Target, the methylated-DNA–protein-cysteine methyltransferase from Candidatus Cloacimonadota (possibly a single domain of it): MPSKTQSIYYRKDSLALRIRIAGEDVVEIEFVQPQDPQIDLGTKHPYLNQIDDYISGKSKCLELPYMLETTPFRAKVYEVTRNIPYGETLSYGEVAAKAGSPKAARAVGAAMAANPLPLIIPCHRVVGADGKLTGFGGGLNIKEMLLKLEGNR

Starting design, an 82-residue minibinder: MKKPLVLGRKGAMIIVMIVSEDELEEVLREYSELEDSELGIRIYVAKLPDGRYLVLAHYSNQMSDEDARAILKSLVEEVKRR

Structure prediction before any mutation:
């Protein structure tokens, strides 16, 4: 049986998140509409403090325990992505090369769109070679906001 | 092929796989292809009672050898309880 899961919520301005936790591991982060009637801001959780510190610009890191299952290719892609420093970006092709599959930029894009743990695995830091924004599960407005927060835009 | 489990622990991303003997050589080759002089990937392997192998990989600068081996040992014991 999977561990009992808990959903907690974060909202600030136009950003709203549902965070699923199994045991102590974050297992999913989902961007939701700020007006989603399922949002419950009454539940307090220590992980929300880290999230707020990051979103508010008070902290450049987000270090939460997490767990996910994925393909061997995507695990390598997420490894590379997690190591992109705050405020910096890599292109999809650069991530593909660093993940050992230099011709797989489209597959990297699919991995970014399917990322179950945005923010923790900072897929917003992966951009097109010309700097254009594509392939983000939370919509391009949120991707641009995060890059702006980090001083990249 | 089996889906790897990715864990975030103590600021490190660790990749865990259970593979057959035939798969082990390919997995080790794949991760050595990611290696360059500055990134360094450390790989730990433990043989399981059923003949499969538990493989744990992480970037060398993100977790101590002691911590990685402790996690590996814990995971091996967890698999044995199944």
């Amino acid at each position: 049986m999977p561990s009992k899961t808990q959903s907690i919520y974060y909202r600030k301005d136009s950003l709203a998140l549902r965070i699923r936790i199994a045991g102590e591991d974050v297992v999913e982060i989902e961007f939701v509409q700020p007006q989603d009637p399922q949002i419950d801001l009454g539940t307090k959780h220590p992980y929300l403090n880290q999230i707020d510190d990051y979103i508010s610009g008070k902290s450049k890191c987000l270090e939460l325990p997490y767990m996910l299952e994925t393909t061997p290719f995507r695990a390598k892609v997420y490894e590379v992505t997690r190591n992109i420093p705050y405020g910096e970006t890599l292109s999809y092709g650069e991530v593909a090369a660093k993940a050992g599959s230099p011709k797989a930029a489209r597959a990297v894009g699919a991995a970014m769109a399917a990322n179950p743990l945005p923010l923790i695995i900072p897929c917003h830091r992966v951009v097109g070679a010309d700097g254009k924004l594509t392939g983000f599960g939370g919509g391009l407005n949120i991707k641009e906001m995060l890059l702006k927060l980090e001083g990249n835009r | 092929m089996k889906k790897p489990l990715v864990l975030g622990r103590k600021g490190a991303m660790i990749i865990v796989m259970i593979v057959s003997e035939d798969e082990l050589e390919e997995v080790l080759r794949e991760y050595s292809e990611l290696e360059d002089s500055e990134l360094g990937i450390r790989i730990y392997v433990a043989k399981l009672p059923d003949g499969r192998y538990l493989v744990l990989a992480h970037y060398s600068n993100q977790m101590s050898d002691e911590d990685a081996r402790a996690i590996l040992k814990s995971l091996v014991e967890e698999v044995k309880r199944r």

The site had two parts. The binder's first strand paired with the target's strand through backbone hydrogen bonds to Tyr66, Leu68 and Thr70. Beside this, the binder's sheet and first helix covered the target helix running from Pro72 to Asn83. All structures and binding effects here came from computer models, not from measurements. Each variant carried mutations in the binder and was compared with the incumbent, the best design up to that point.

The first variant was P4S + M63L. Pro4, in the first strand, had lain against the target's Thr70, Thr71 and Pro72, while Met63 had no lasting target contact. Predicted binding was stronger, and this became the incumbent. Ser4 kept just the backbone hydrogen bond to Thr70, and Leu63 made no lasting contact either. Some packing was lost elsewhere too, so the contacts did not explain the gain.

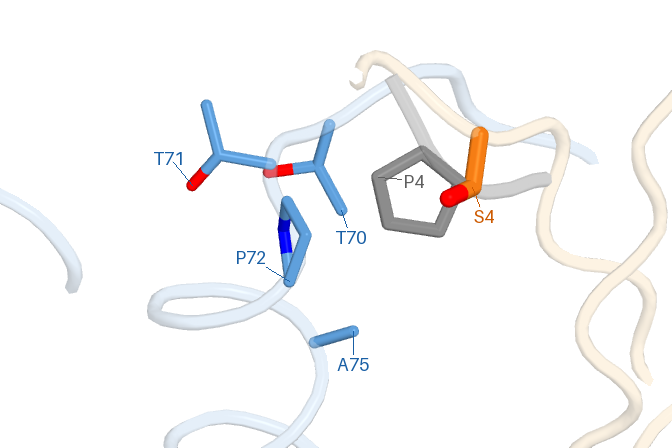
P4S beside target Thr70, Thr71 and Pro72, with the old side chain gray, the new one orange and target residues blue. Here and below, any dashes link polar atoms that lie close in one sampled model; the text follows the consensus of the predictions, so the two can differ.

S4P + M13S restored the proline and replaced Met13, which had reached from the second strand to the target's Tyr78, Glu79 and Arg82. The pair scored below the incumbent. Pro4 regained its packing, while Ser13 hydrogen-bonded to target Tyr66 and Glu79 but no longer lay against Tyr78. Polar bonds may have been poor compensation for methionine's bulk, though the proline could also have been responsible.

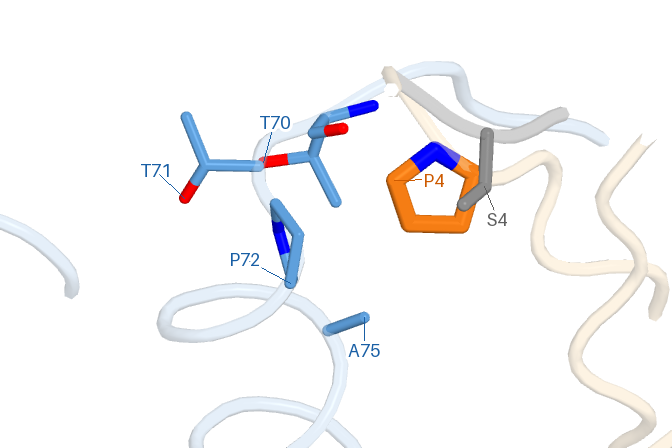
S4P with target Thr70, Thr71, Pro72 and Ala75.

L34M changed a first-helix residue that only grazed the target's Lys76. Predicted binding was about the same, and the incumbent stayed. Methionine grazed the same lysine, as might be expected of a swap between similarly sized nonpolar side chains.

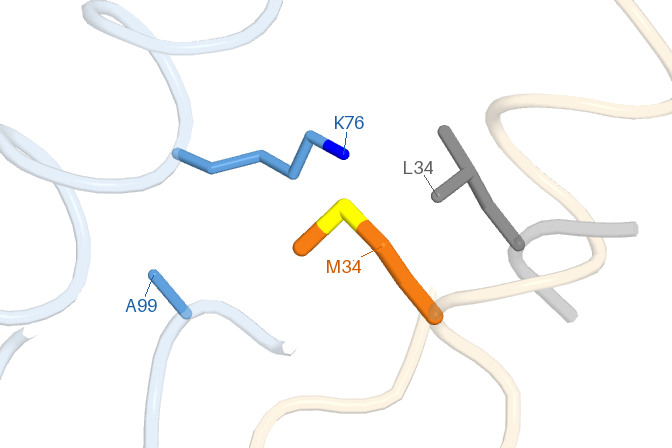
L34M near target Lys76 and Ala99.

M13N altered the contact with target Tyr78, Glu79 and Arg82 on its own. By the model, this variant was far less likely to bind, and it had no reliable bound structure. A short polar amide probably could not replace a long, flexible side chain lying against the target helix.

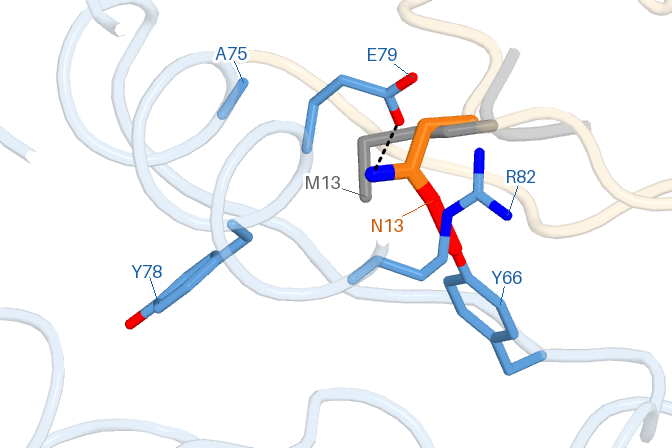
M13N among target Tyr66, Tyr78, Glu79 and Arg82.

V6E fell in the middle of the paired strand, where valine had both packed against the target's Leu68 and shared a backbone hydrogen bond with it. It was computed to be highly unfavorable. The model could not place the binder with confidence, plausibly because a charge had been forced into a nonpolar spot.

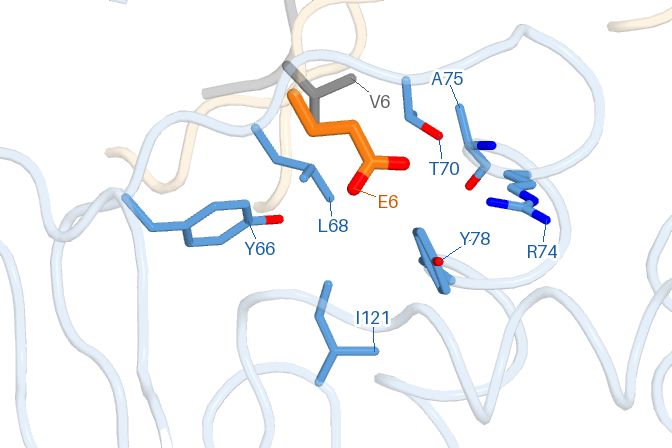
V6E facing target Leu68, Ala75 and Tyr78.

G11A added a methyl group in the loop between the first two strands, where the glycine backbone had hydrogen-bonded to the target's Arg82. Predicted binding was much weaker, with no dependable pose. Glycine can adopt backbone angles that strain other residues, and this turn may have needed them.

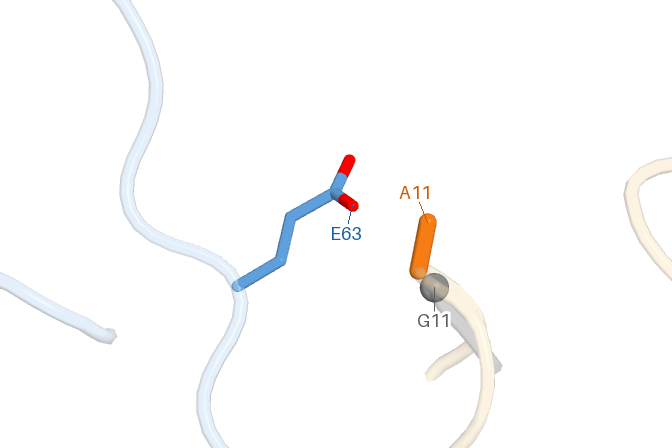
G11A near target Glu63.

Y59S shortened a fourth-strand side chain that had rested on the target's Glu79. The mutation was predicted to be helpful and was carried forward. Ser59 made a backbone hydrogen bond to Glu79. Elsewhere, binder Val6 gained target Ala75 and binder Met13 gained target Tyr66 and Ile121, although binder Gln62 lost its bond to target Arg82. Removing the ring may have let the sheet settle closer.

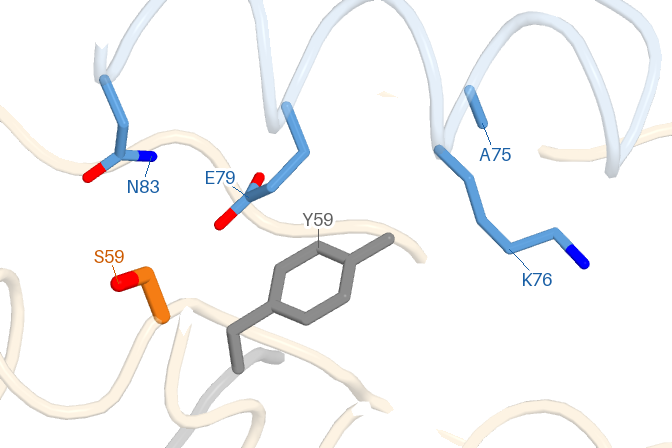
Y59S beside target Lys76, Glu79 and Asn83.

G11L + A12M enlarged both the glycine bonded to target Arg82 and its neighbor, which had just brushed target Tyr66. The variant scored far below the incumbent and yielded no convincing complex. Given the alanine result, losing the glycine could have been enough, so little could be concluded about Met12.

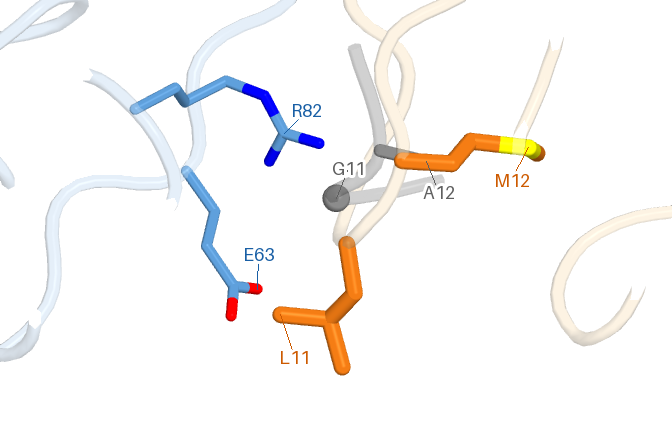
G11L + A12M near target Glu63 and Arg82.

E38D + N61V changed two loop residues. Glu38 had formed a salt bridge with the target's Lys98, and Asn61 had skimmed the target's Asn83. Together they were predicted to be harmless but no improvement, and were not kept. The shorter Asp38 preserved the salt bridge, while Val61 let go of a contact that had probably mattered little.

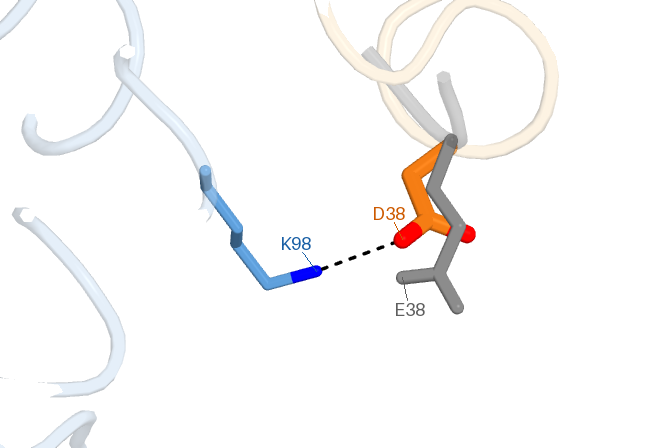
E38D next to target Lys98.

L5W + L34M came next. Leu5 had packed against the target's Met67, and Leu34 by now touched the target's Lys76 and Ala99. Predicted binding was stronger, making this the incumbent. Trp5 lay against target Glu69 instead, and Met34 kept the leucine's partners. Binder Lys3 also gained a salt bridge to Glu69, and Ser59 added hydrogen bonds to target Glu79 and Asn83. Since L34M had been neutral earlier, tryptophan's broad ring was the likelier contributor, but it was never tested alone.

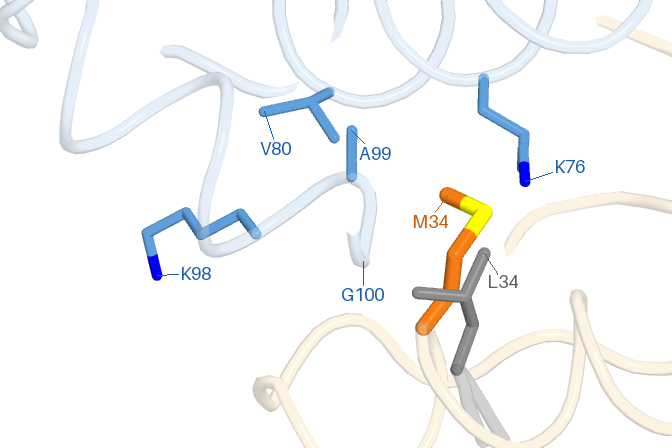
L34M with target Lys76, Val80, Lys98 and Ala99.

V6F + A12I put larger side chains in place of the valine touching target Leu68 and Ala75 and the alanine at the fringe of target Tyr66. The combination was computed to be very unfavorable, leaving no trustworthy bound structure. A phenyl ring may have pried the paired strands apart, or the branched Ile12 may have disturbed the adjacent turn.

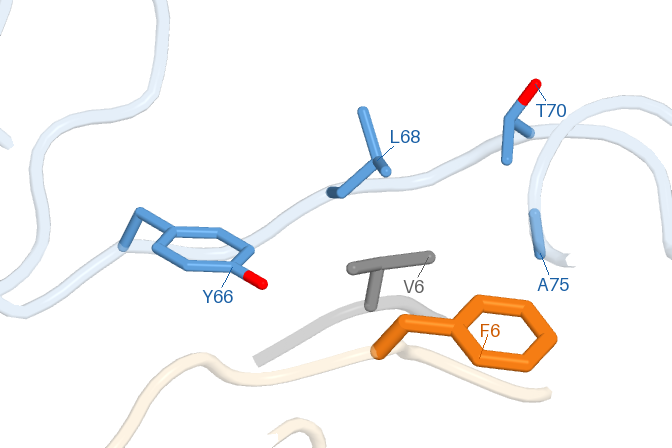
V6F among target Tyr66, Leu68, Thr70 and Ala75.

In M13H + S37Y, the methionine had been nestled among target Tyr66, Tyr78, Glu79, Arg82 and Ile121, and Ser37 had touched target Lys98 and hydrogen-bonded to its backbone. The model rated the variant less likely to bind. His13 kept all those neighbors and added a hydrogen bond to Tyr66, while Tyr37 lay on target Ala97 and Lys98 without the serine's bond. The cost could have come from that lost bond or from partly burying a polar ring.

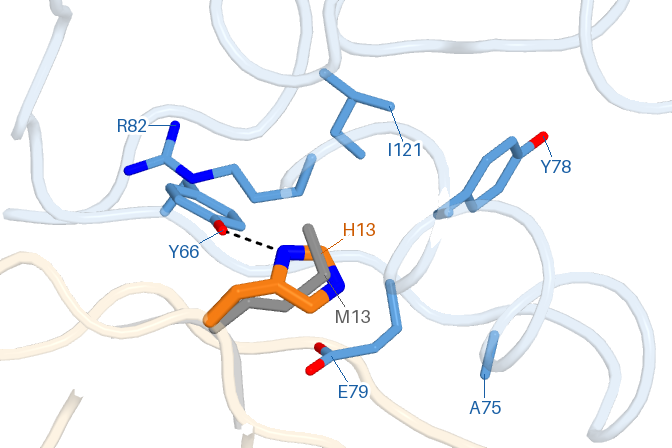
M13H surrounded by target Tyr66, Tyr78, Glu79, Arg82 and Ile121.

E38W replaced the loop glutamate that paired with the target's Lys98. It scored above the incumbent and took its place. Trp38 spread across target Asn83, Ile84, Leu90 and Lys98. Covering this partly nonpolar patch was apparently worth more than the salt bridge, which makes sense because surface ion pairs compete with water and often contribute little.

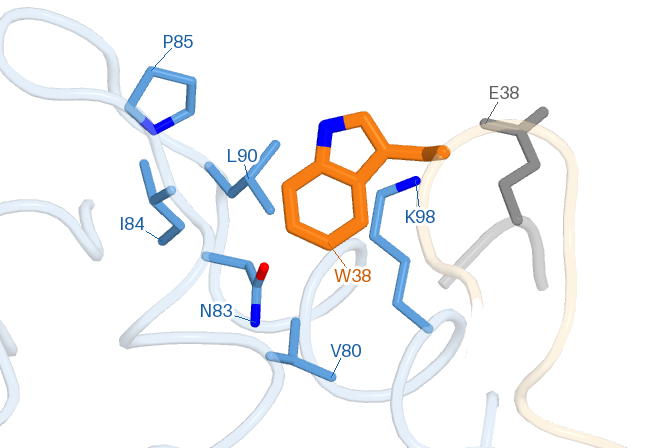
E38W against target Asn83, Ile84, Leu90 and Lys98.

G11K + S59Y changed the glycine bonded to target Arg82 and the serine bonded to target Glu79 and Asn83. Predicted binding became far weaker. Lys11 kept the backbone bond and reached target Glu63, while Tyr59 packed against Glu79 without the serine's hydrogen bonds. Earlier single mutations had favored both glycine and serine, so both changes probably hurt.

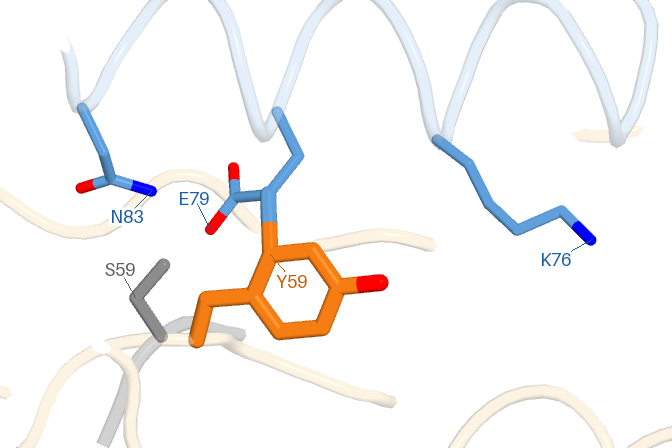
S59Y beside target Lys76, Glu79 and Asn83.

M13S + W38E removed the methionine from its niche by target Tyr78 and Ile121 and the tryptophan from target Ile84 and Leu90. This was predicted to be severely harmful. Ser13 offered only hydrogen bonds to target Tyr66 and Glu79, and Glu38 failed to recover its salt bridge. Giving up both areas of packing likely accounted for the drop.

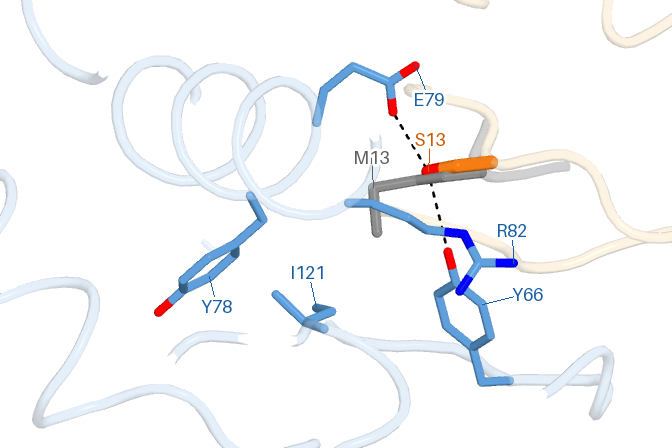
M13S with target Tyr66, Tyr78, Glu79, Arg82 and Ile121.

M17I + D36E involved a second-strand methionine resting on the target's Pro72 and a loop aspartate in marginal contact with the target's Lys98. The variant scored level with the incumbent, which was retained. Ile17 still met Pro72, suggesting that another medium-sized nonpolar residue could serve, and Glu36 found no lasting partner.

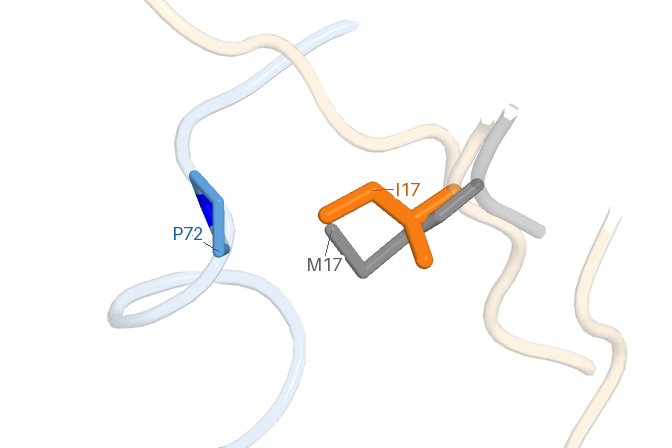
M17I next to target Pro72.

M34D placed an acid where methionine had packed against the target's Lys76 and Ala99. By the model, binding was much less likely. Despite the nearby lysine, Asp34 held no stable contact. The position seemed to need nonpolar reach, which both leucine and methionine supplied, and aspartate is also a poor helix former.

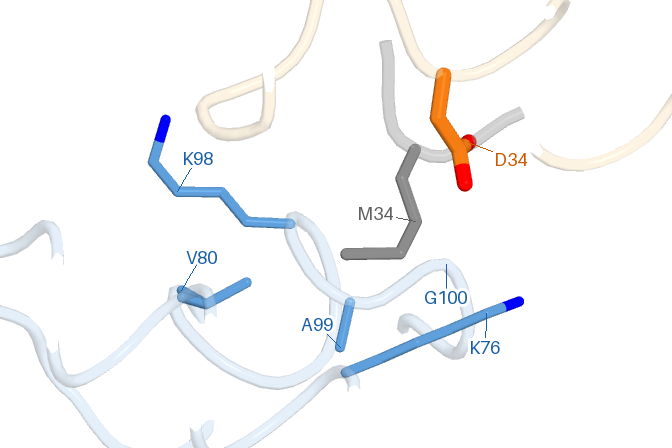
M34D near target Lys76, Val80, Lys98 and Ala99.

G8E + M17F changed the glycine whose backbone paired with target Tyr66 and the methionine on target Pro72. The pair was computed to be strongly unfavorable, and the binder's placement became uncertain. Glutamate may have had no room at the strand junction, though crowding by Phe17 could not be excluded.

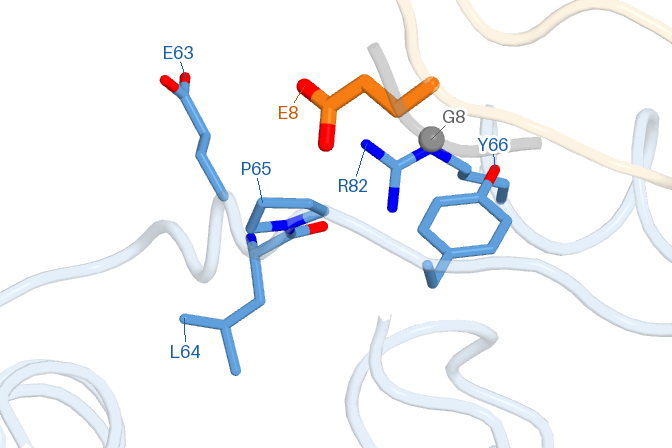
G8E near target Glu63, Leu64, Pro65, Tyr66 and Arg82.

I15K replaced a second-strand isoleucine that had lain against the target's Ala75 and Glu79. Predicted binding was far weaker, and no reliable complex emerged. Although lysine could in principle pair with Glu79, it probably brought a charge into a sheltered spot while removing a residue well suited to a strand.

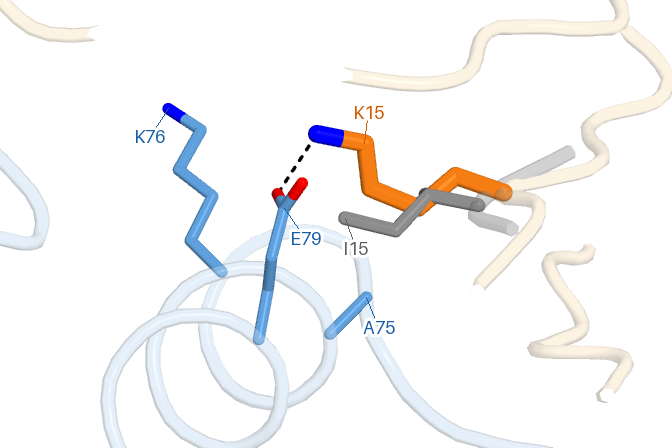
I15K facing target Ala75, Lys76 and Glu79.

The best design overall was the incumbent established by E38W. It carried P4S + L5W + L34M + E38W + Y59S + M63L and scored far above the starting design, with a confidently modelled interface.

Final design: MKKSWVLGRKGAMIIVMIVSEDELEEVLREYSEMEDSWLGIRIYVAKLPDGRYLVLAHSSNQLSDEDARAILKSLVEEVKRR

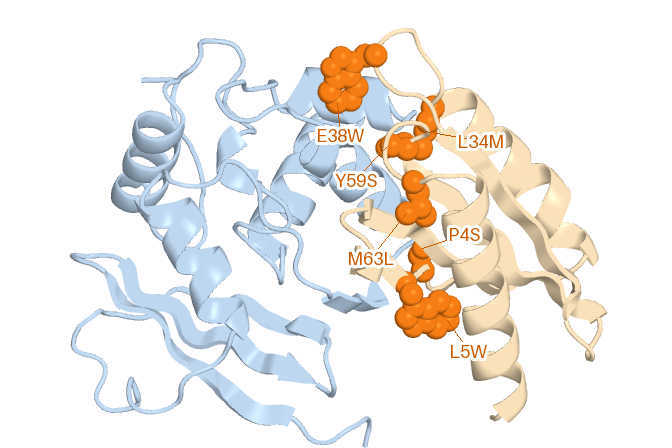
The final complex, with the target pale blue, the binder pale orange and side chains that differ from the start shown as orange spheres.

For this target, the predictions favored a binder strand paired through Ser4, Val6 and Gly8 with the target's Thr70, Leu68 and Tyr66, followed by a turn with glycine at position 11. Against the target helix, they favored nonpolar side chains of the right size: compact Val6 and Ile15 by target Ala75, flexible Met13 by target Tyr78 and Ile121, methionine or isoleucine at 17 on target Pro72, and leucine or methionine at 34 by target Lys76 and Ala99. A small serine was preferred to tyrosine at binder position 59, opposite target Glu79 and Asn83. Tryptophan was favored at 38, over the target's Ile84 and Leu90, and less certainly at 5, along the target's Glu69.

The changes to avoid, by the model, were charges at binder positions 6, 15 and 34, polar replacements for Met13, and any side chain at 11. Extra bulk at 6 and glutamate at 8 were also suspect, although each was tried only alongside another mutation.